# Tuning a nanobody against a LytTR-type domain

The target is an HTH LytTR-type domain-containing protein from Cytophagales.

Target sequence: MNHFSLSQHPGVHIGAHTRVQITEIVYCEGDRNYTHVHFVRRPKLTLSVTMRVLHERLGEQGFLRISRSAVVNLDYIAHYDSRQVILRNGLALPIARRRRKQVQSALESIF

Starting nanobody, numbered sequentially along the chain: DVQLQASGGGSVQAGGSLRLSCVASQNIFSIIAMGWYRQVPGSQRERVALILRGSIRYAGSVEGRFTISRDNAKNSIYLQMNNLKPEDSAVYYCRAYQGQVYWGQGTQVTVSS

Computed backbone of the complex, before any changes:
Amino acid sequence: MNHFSLSQHPGVHIGAHTRVQITEIVYCEGDRNYTHVHFVRRPKLTLSVTMRVLHERLGEQGFLRISRSAVVNLDYIAHYDSRQVILRNGLALPIARRRRKQVQSALESIF
Amino acid sequence: DVQLQASGGGSVQAGGSLRLSCVASQNIFSIIAMGWYRQVPGSQRERVALILRGSIRYAGSVEGRFTISRDNAKNSIYLQMNNLKPEDSAVYYCRAYQGQVYWGQGTQVTVSS
Repeated sequence: MNHFSLSQHPGVHIGAHTRVQITEIVYCEGDRNYTHVHFVRRPKLTLSVTMRVLHERLGEQGFLRISRSAVVNLDYIAHYDSRQVILRNGLALPIARRRRKQVQSALESIF
Repeated sequence: DVQLQASGGGSVQAGGSLRLSCVASQNIFSIIAMGWYRQVPGSQRERVALILRGSIRYAGSVEGRFTISRDNAKNSIYLQMNNLKPEDSAVYYCRAYQGQVYWGQGTQVTVSS
């Protein structure tokens, strides 16, 4: 494989020997023992890694954990309030009660 | 710390154009969010344009007339302001978020009718 373009934007290794560009990811969803990675234009990927590990692999930059079960890409946030984040595709994801102040402060500082 | 140096303000007649520049003291590729805000005396700063890693947002009042852009090689963002209106008159500030908020000094834009 030609590594010409990957040396500058190598993507992020997320598990299962899979590397993806950060811009492909809309959000990650926790489901019991699995984490589902939702993409813009390809099928979701289901991984047997914790949300914490996945968020660390994404570099935490550009992604925000809003609950035990959700990490969202800042690029895809359309709206937010104290209780939820609404993505550009209309999906509403709740912000965990224990995280609301922290998440709101971060969103207000970013946006 | 991120230090920001904004420039390019000035006076123009309505319908004119200006281009603002903001140079960052560090590699802007690593900065989470950068943008332009403006302030009229007696009011709070309002967001004009925001650039993230893969997305751009505009205030509704400037959409279609203003364009934010990024040049990683020059560690700079820009605001191209076309079809300027008197209500665009304000002090414009460059802003960065990287763990905390950093502001540049303001540059005055004055649009006369």

All structures and changes in binding described here are a computer model's predictions, not measurements.

## CDR2 and its CDR1 neighbours

The first variant changes the nanobody's L to P at position 52, in CDR2, and V to M at position 101, in CDR3. The modelled interaction gets much weaker. L52 rests against target L74, D75 and F111, whereas V101 only grazes target S109. The variant cannot be placed reliably, but proline plausibly removes hydrophobic packing and distorts the loop. The starting design remains the reference, the best so far, on which each new variant is built.

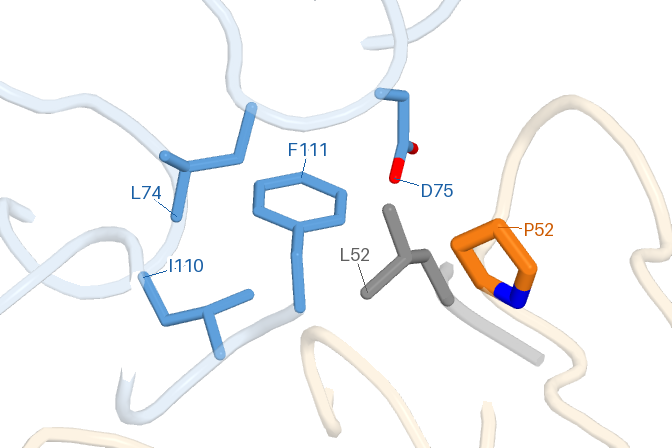
L to P at position 52 beside target L74, D75 and F111, with the old side chain gray, the new one orange and target residues blue. Each close-up shows one of several predicted models, with close polar atoms joined by dashes; the text counts only contacts that most of the models share.

Next come S to Y at position 30, in CDR1, and I to Q at position 56, in CDR2, and the modelled interaction gets stronger. The backbone of S30 hydrogen-bonds to target Q61, which Y30 merely brushes, and neither residue at 56 makes a lasting contact. These contacts do not explain the gain. Both mutations enter the reference.

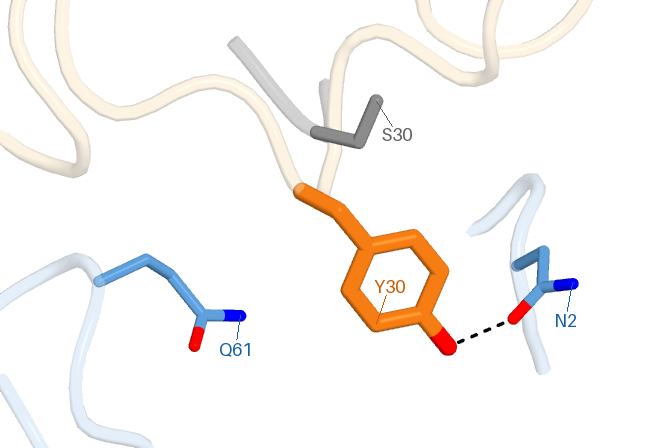
S to Y at position 30, with target N2 and Q61.

Changing Y to M at position 30 and L to G at position 50 greatly weakens the modelled interaction. No dependable binding arrangement emerges. L50, in CDR2, lies against target F111, so glycine probably leaves a gap beside that aromatic ring, though the methionine may also contribute.

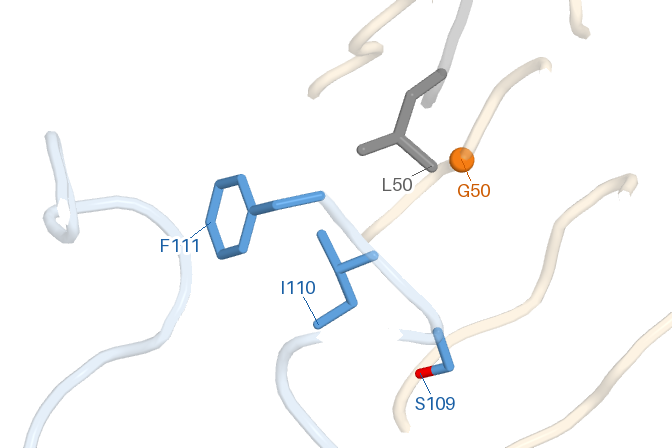
L to G at position 50, near target S109, I110 and F111.

With R to G at position 53 and R to S at position 57, both in CDR2, the modelled interaction is far weaker. R53 skims several target residues, including I22, Q61 and G62. R57 hydrogen-bonds to the backbone of target I77 and leans on F111, despite the nearby positive charge of target R88. The variant docks differently, with G53 grazing target A78 and S57 finding no steady partner.

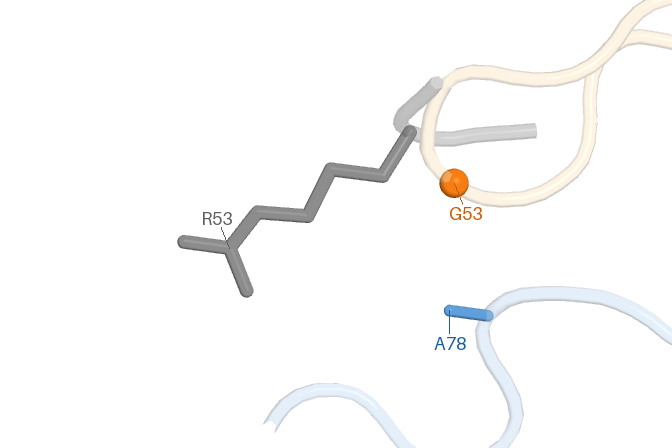
R to G at position 53 near target A78, with the old binder laid onto the new pose.

A variant combining N to Q at position 27, in CDR1, with L to D at position 50 also shows a much weaker modelled interaction. Its placement is uncertain. N27 has no regular contact to lose, so suspicion falls on the charged aspartate beside target F111. Both replacements of L50 suggest that this spot needs hydrophobic bulk.

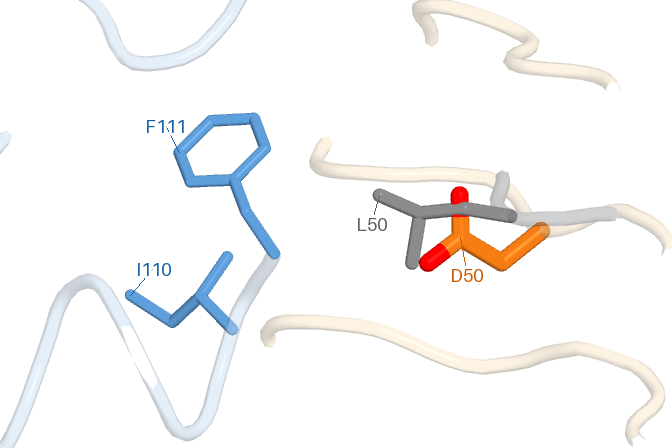
L to D at position 50 near target I110 and F111, with the variant laid onto the earlier design's pose.

Mutating R to L at position 53 and S to K at position 55 weakens the modelled interaction sharply. In the reference, S55 fits against target D75 and hydrogen-bonds to it through both backbone and side chain. Lysine offers a complementary charge but may be too long for this close fit. Without a reliable structure, its effect cannot be separated from the leucine's.

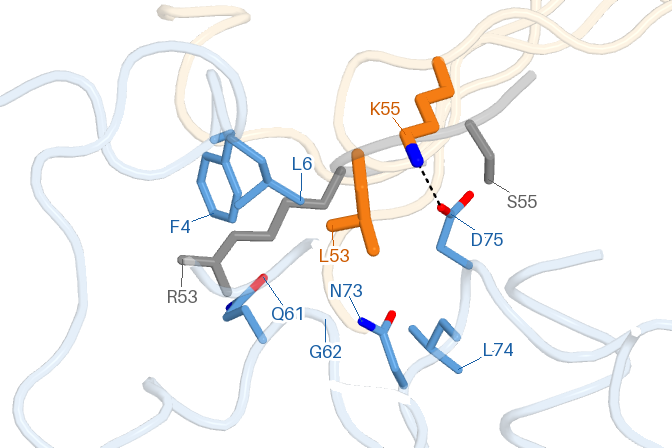
R to L at position 53 and S to K at position 55, with target Q61, G62 and D75.

The next variant takes Y to S at position 30 and L to Y at position 52, and the modelled interaction becomes much weaker. S30 brushes target E60, while Y52 hydrogen-bonds to target D75 and meets I110. The nanobody shifts, gaining a salt bridge from R53 to target D75 but losing the packing of L50 against target F111 and of I32 against target Q61 and I110. New polar contacts apparently cannot replace the original fit.

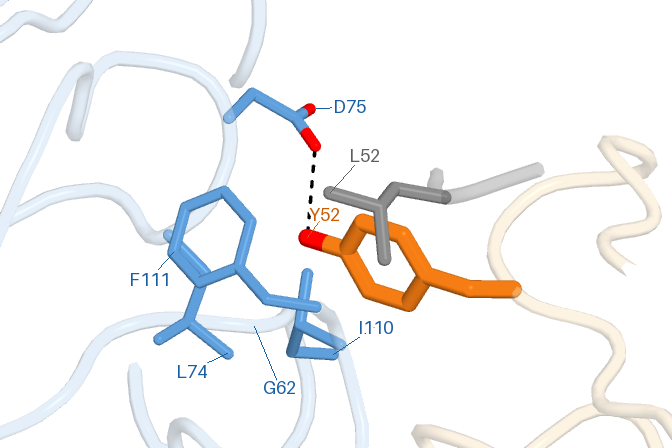
L to Y at position 52, among target L74, D75, I110 and F111.

## Around target Q61 and F111

When N goes to G at position 27 and I to E at position 32, both in CDR1, the modelled interaction weakens greatly. Position 27 still has no steady contact. I32 sits against target Q61 and I110, and E32 keeps only Q61. A carboxylate is probably a poor neighbour for the target's nonpolar I110.

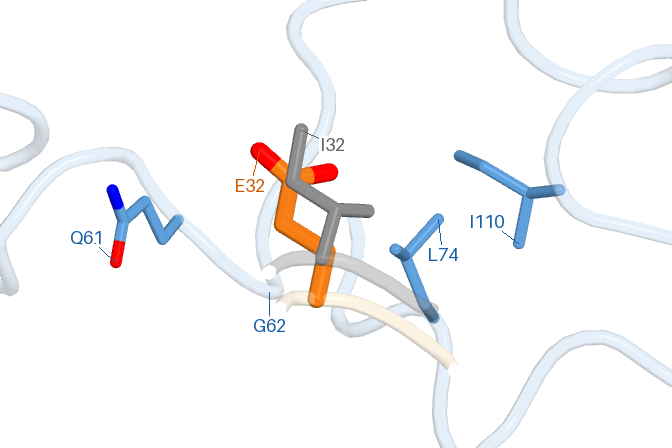
I to E at position 32, with target Q61, G62 and I110.

Pairing F to S at position 29, in CDR1, with R to Q at position 57 gives a weaker modelled interaction. The F29 ring covers target L6 and H9, whereas serine only skims target Q61. Q57 stays against target F111 but drops the hydrogen bond to I77. Less repulsion from target R88 and new packing of V101 against target S109 seem insufficient compensation.

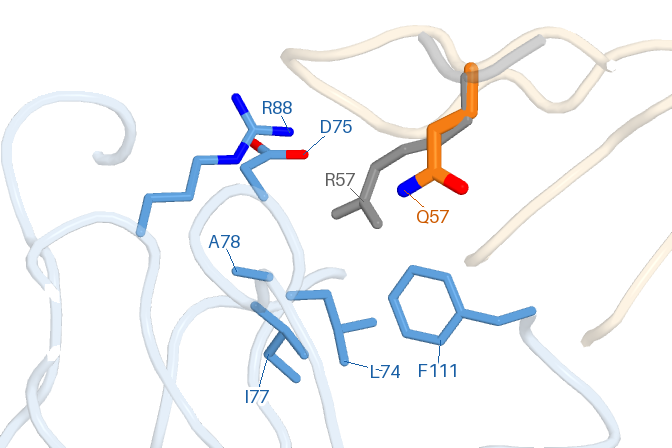
R to Q at position 57, beside target I77, R88 and F111.

After Y to T at position 30 and R to G at position 57, the modelled interaction is again weaker. Threonine touches target Q61 as lightly as tyrosine does, but G57 loses contact with the target and the nanobody moves. Arginine's long side chain appears useful here even with a like charge nearby.

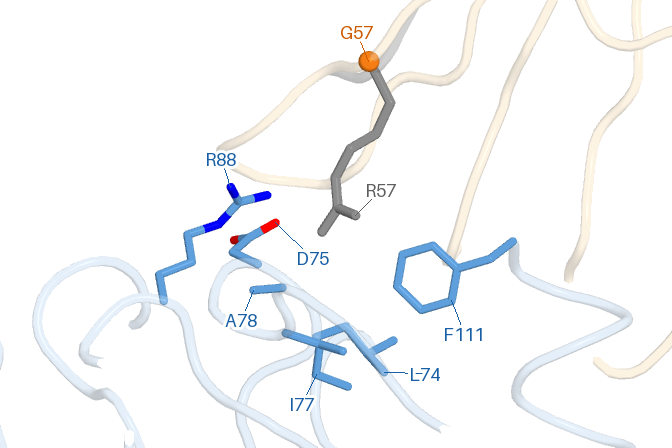
R to G at position 57, with target I77, R88 and F111.

Two glycines, R to G at position 53 and S to G at position 55, leave the modelled interaction essentially unchanged. G53 makes only glancing contacts, and G55 keeps the backbone hydrogen bond to target D75. As the nanobody shifts, the I28 backbone bonds to target Q61 and F29 settles against target L58 and G59. These gains may offset the lost serine contacts, I32 packing and R57 hydrogen bond. The reference is retained.

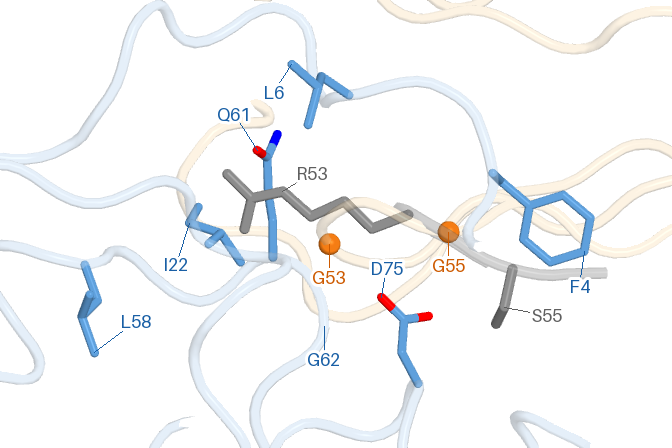
R to G at position 53 and S to G at position 55, near target I22, Q61, G62 and D75.

## Target D75 and the helix facing CDR3

Introducing I to D at position 32 and S to R at position 55 makes the modelled interaction far weaker. The variant has no trustworthy placement, but it repeats two suspect features: an acid near target I110 and a long basic side chain where serine fits against target D75.

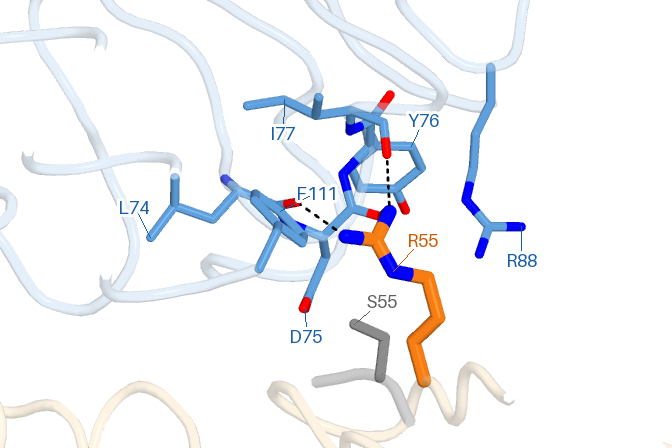
S to R at position 55, with target D75, Y76 and R88.

The mutations G to D at position 54, in CDR2, and R to L at position 95, in CDR3, bring a large weakening of the modelled interaction. In the reference, the G54 backbone hydrogen-bonds to target D75, and R95 to the backbone of target S109. The new complex is poorly defined, but repulsion between D54 and target D75 is a reasonable guess.

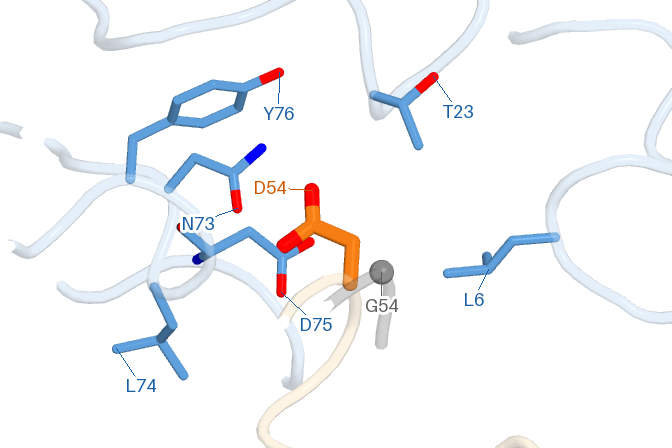
G to D at position 54 near target N73 and D75, with the variant laid onto the earlier design's pose.

With I to V at position 32 and Y to F at position 97, in CDR3, the modelled interaction gets weaker. V32 still meets target Q61 and I110, and F97 still lies on target S109 and I110. The unchanged partners offer no explanation, although the missing carbon or hydroxyl could subtly alter the fit.

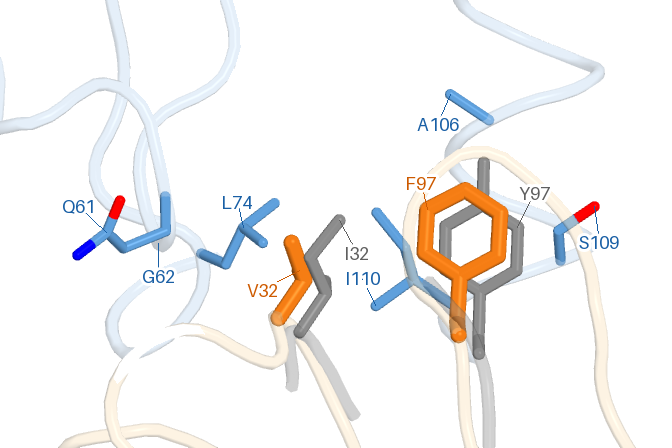
I to V at position 32 and Y to F at position 97, with target Q61, S109 and I110.

## The tip of CDR2 and its surroundings

Changing Y to S at position 30 and R to P at position 53 weakens the modelled interaction. S30 remains in light contact with target Q61, and P53 presses against target G62 in a shifted complex. Proline may constrain the turn unfavourably, or losing the tyrosine may be the cost.

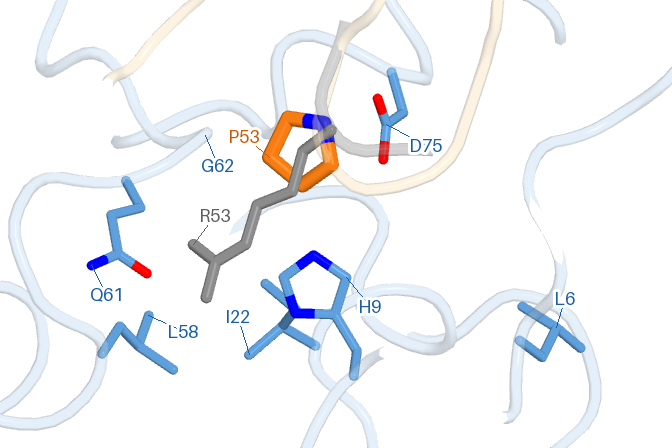
R to P at position 53, near target I22, Q61 and G62.

For L to Y at position 52 together with R to D at position 57, the modelled interaction is much weaker. No reliable arrangement is found. Tyrosine may again be too bulky for the space beside target L74 and F111. Aspartate could attract target R88, but it lacks the long chain that arginine lays against target F111.

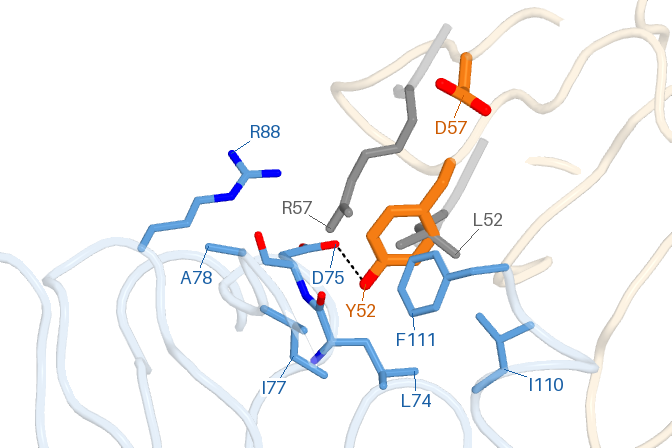
L to Y at position 52 and R to D at position 57, with target L74, D75, R88 and F111.

A variant with L to V at position 52 and R to G at position 53 has a weaker modelled interaction. V52 reaches target L74 but no longer D75 or F111, and G53 touches the target only lightly. I28 and F29 gain the same contacts as in the double-glycine variant, yet L50 also leaves target F111. The comparison suggests that valine is too short.

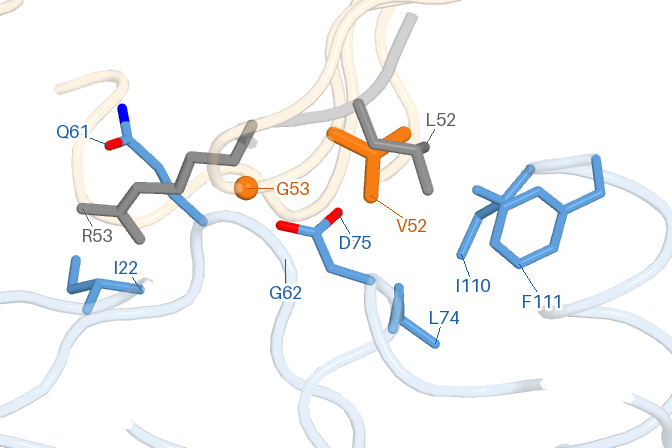
L to V at position 52 and R to G at position 53, with target Q61, L74, D75 and F111.

Mutating R to I at position 53 and R to H at position 95 strengthens the modelled interaction. Where arginine only skims the surface, I53 nestles among target H9, I22, T23, Q61 and G62. H95 gives up the hydrogen bond to target S109. The nanobody shifts, trading packing by I32 and S55 for contacts from I28 to target Q61 and from F29 to target L58 and G59. A similar trade accompanies G53 without a gain, so isoleucine's packing is a likely contributor, though it is not tested alone. This variant becomes the reference.

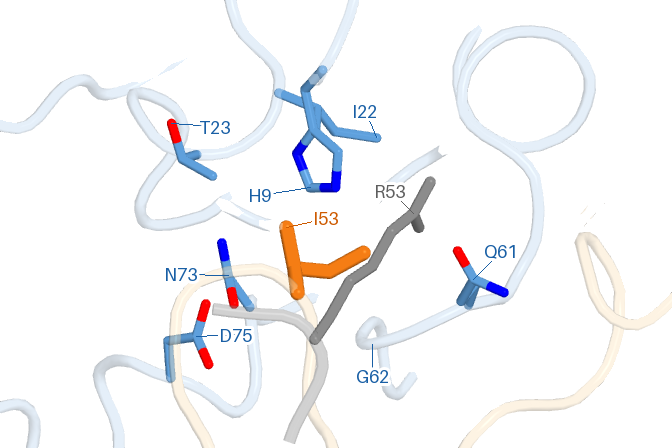
R to I at position 53, among target H9, I22, T23, Q61 and G62.

From there, Y to I at position 30 and I to Q at position 53 make the modelled interaction far weaker. Position 30 swaps a faint contact with target E60 for one with Q61. Q53 retains packing only against target I22, and the recently gained I28 and F29 contacts disappear as the nanobody moves. Flexible, polar glutamine seems to fill this site less well than isoleucine.

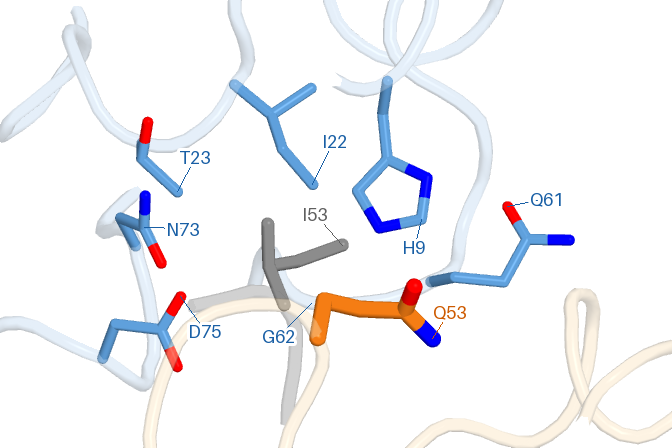
I to Q at position 53, with target H9, I22, T23 and Q61.

## The interface as a whole

The best design carries S to Y at position 30, R to I at position 53, I to Q at position 56 and R to H at position 95. Its modelled interaction is much stronger than the starting nanobody's, and its interface is confidently predicted.

Its sequence: DVQLQASGGGSVQAGGSLRLSCVASQNIFYIIAMGWYRQVPGSQRERVALILIGSQRYAGSVEGRFTISRDNAKNSIYLQMNNLKPEDSAVYYCHAYQGQVYWGQGTQVTVSS

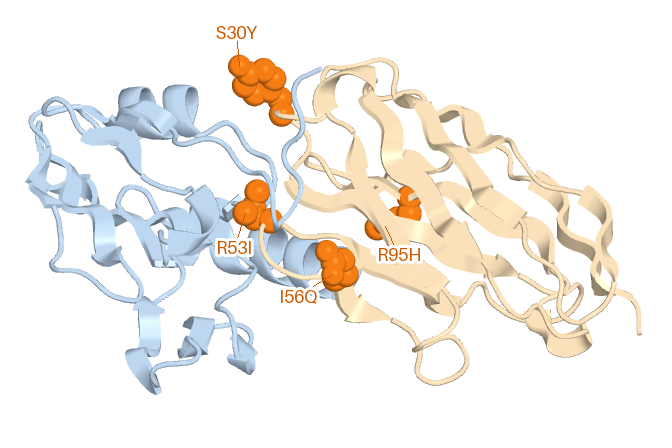
The whole final complex, with the target pale blue, the binder pale orange and side chains that differ from the start as orange spheres.

The predictions favor hydrophobic cover for target L74, I110 and F111, supplied by the nanobody's L50 and L52 and flanked by R57 and Y97. They favor isoleucine at 53 against target I22 and its neighbours, and small residues at 54 and 55 whose backbones can hydrogen-bond to target D75. In CDR1, they favor F29 against target L58 and G59 and isoleucine at 32, with backbone hydrogen bonds along target E60 to G62. Y30, Q56 and H95 make little contact, and their separate value is unresolved.

Because mutations come in pairs, the warnings are inferences. The predictions argue against acids at 32, 50 and 54, glycine at 50, long basic side chains at 55, a differently shaped residue at 52 and a shorter one at 57. On this surface, they generally favor a close fit over an added opposite charge.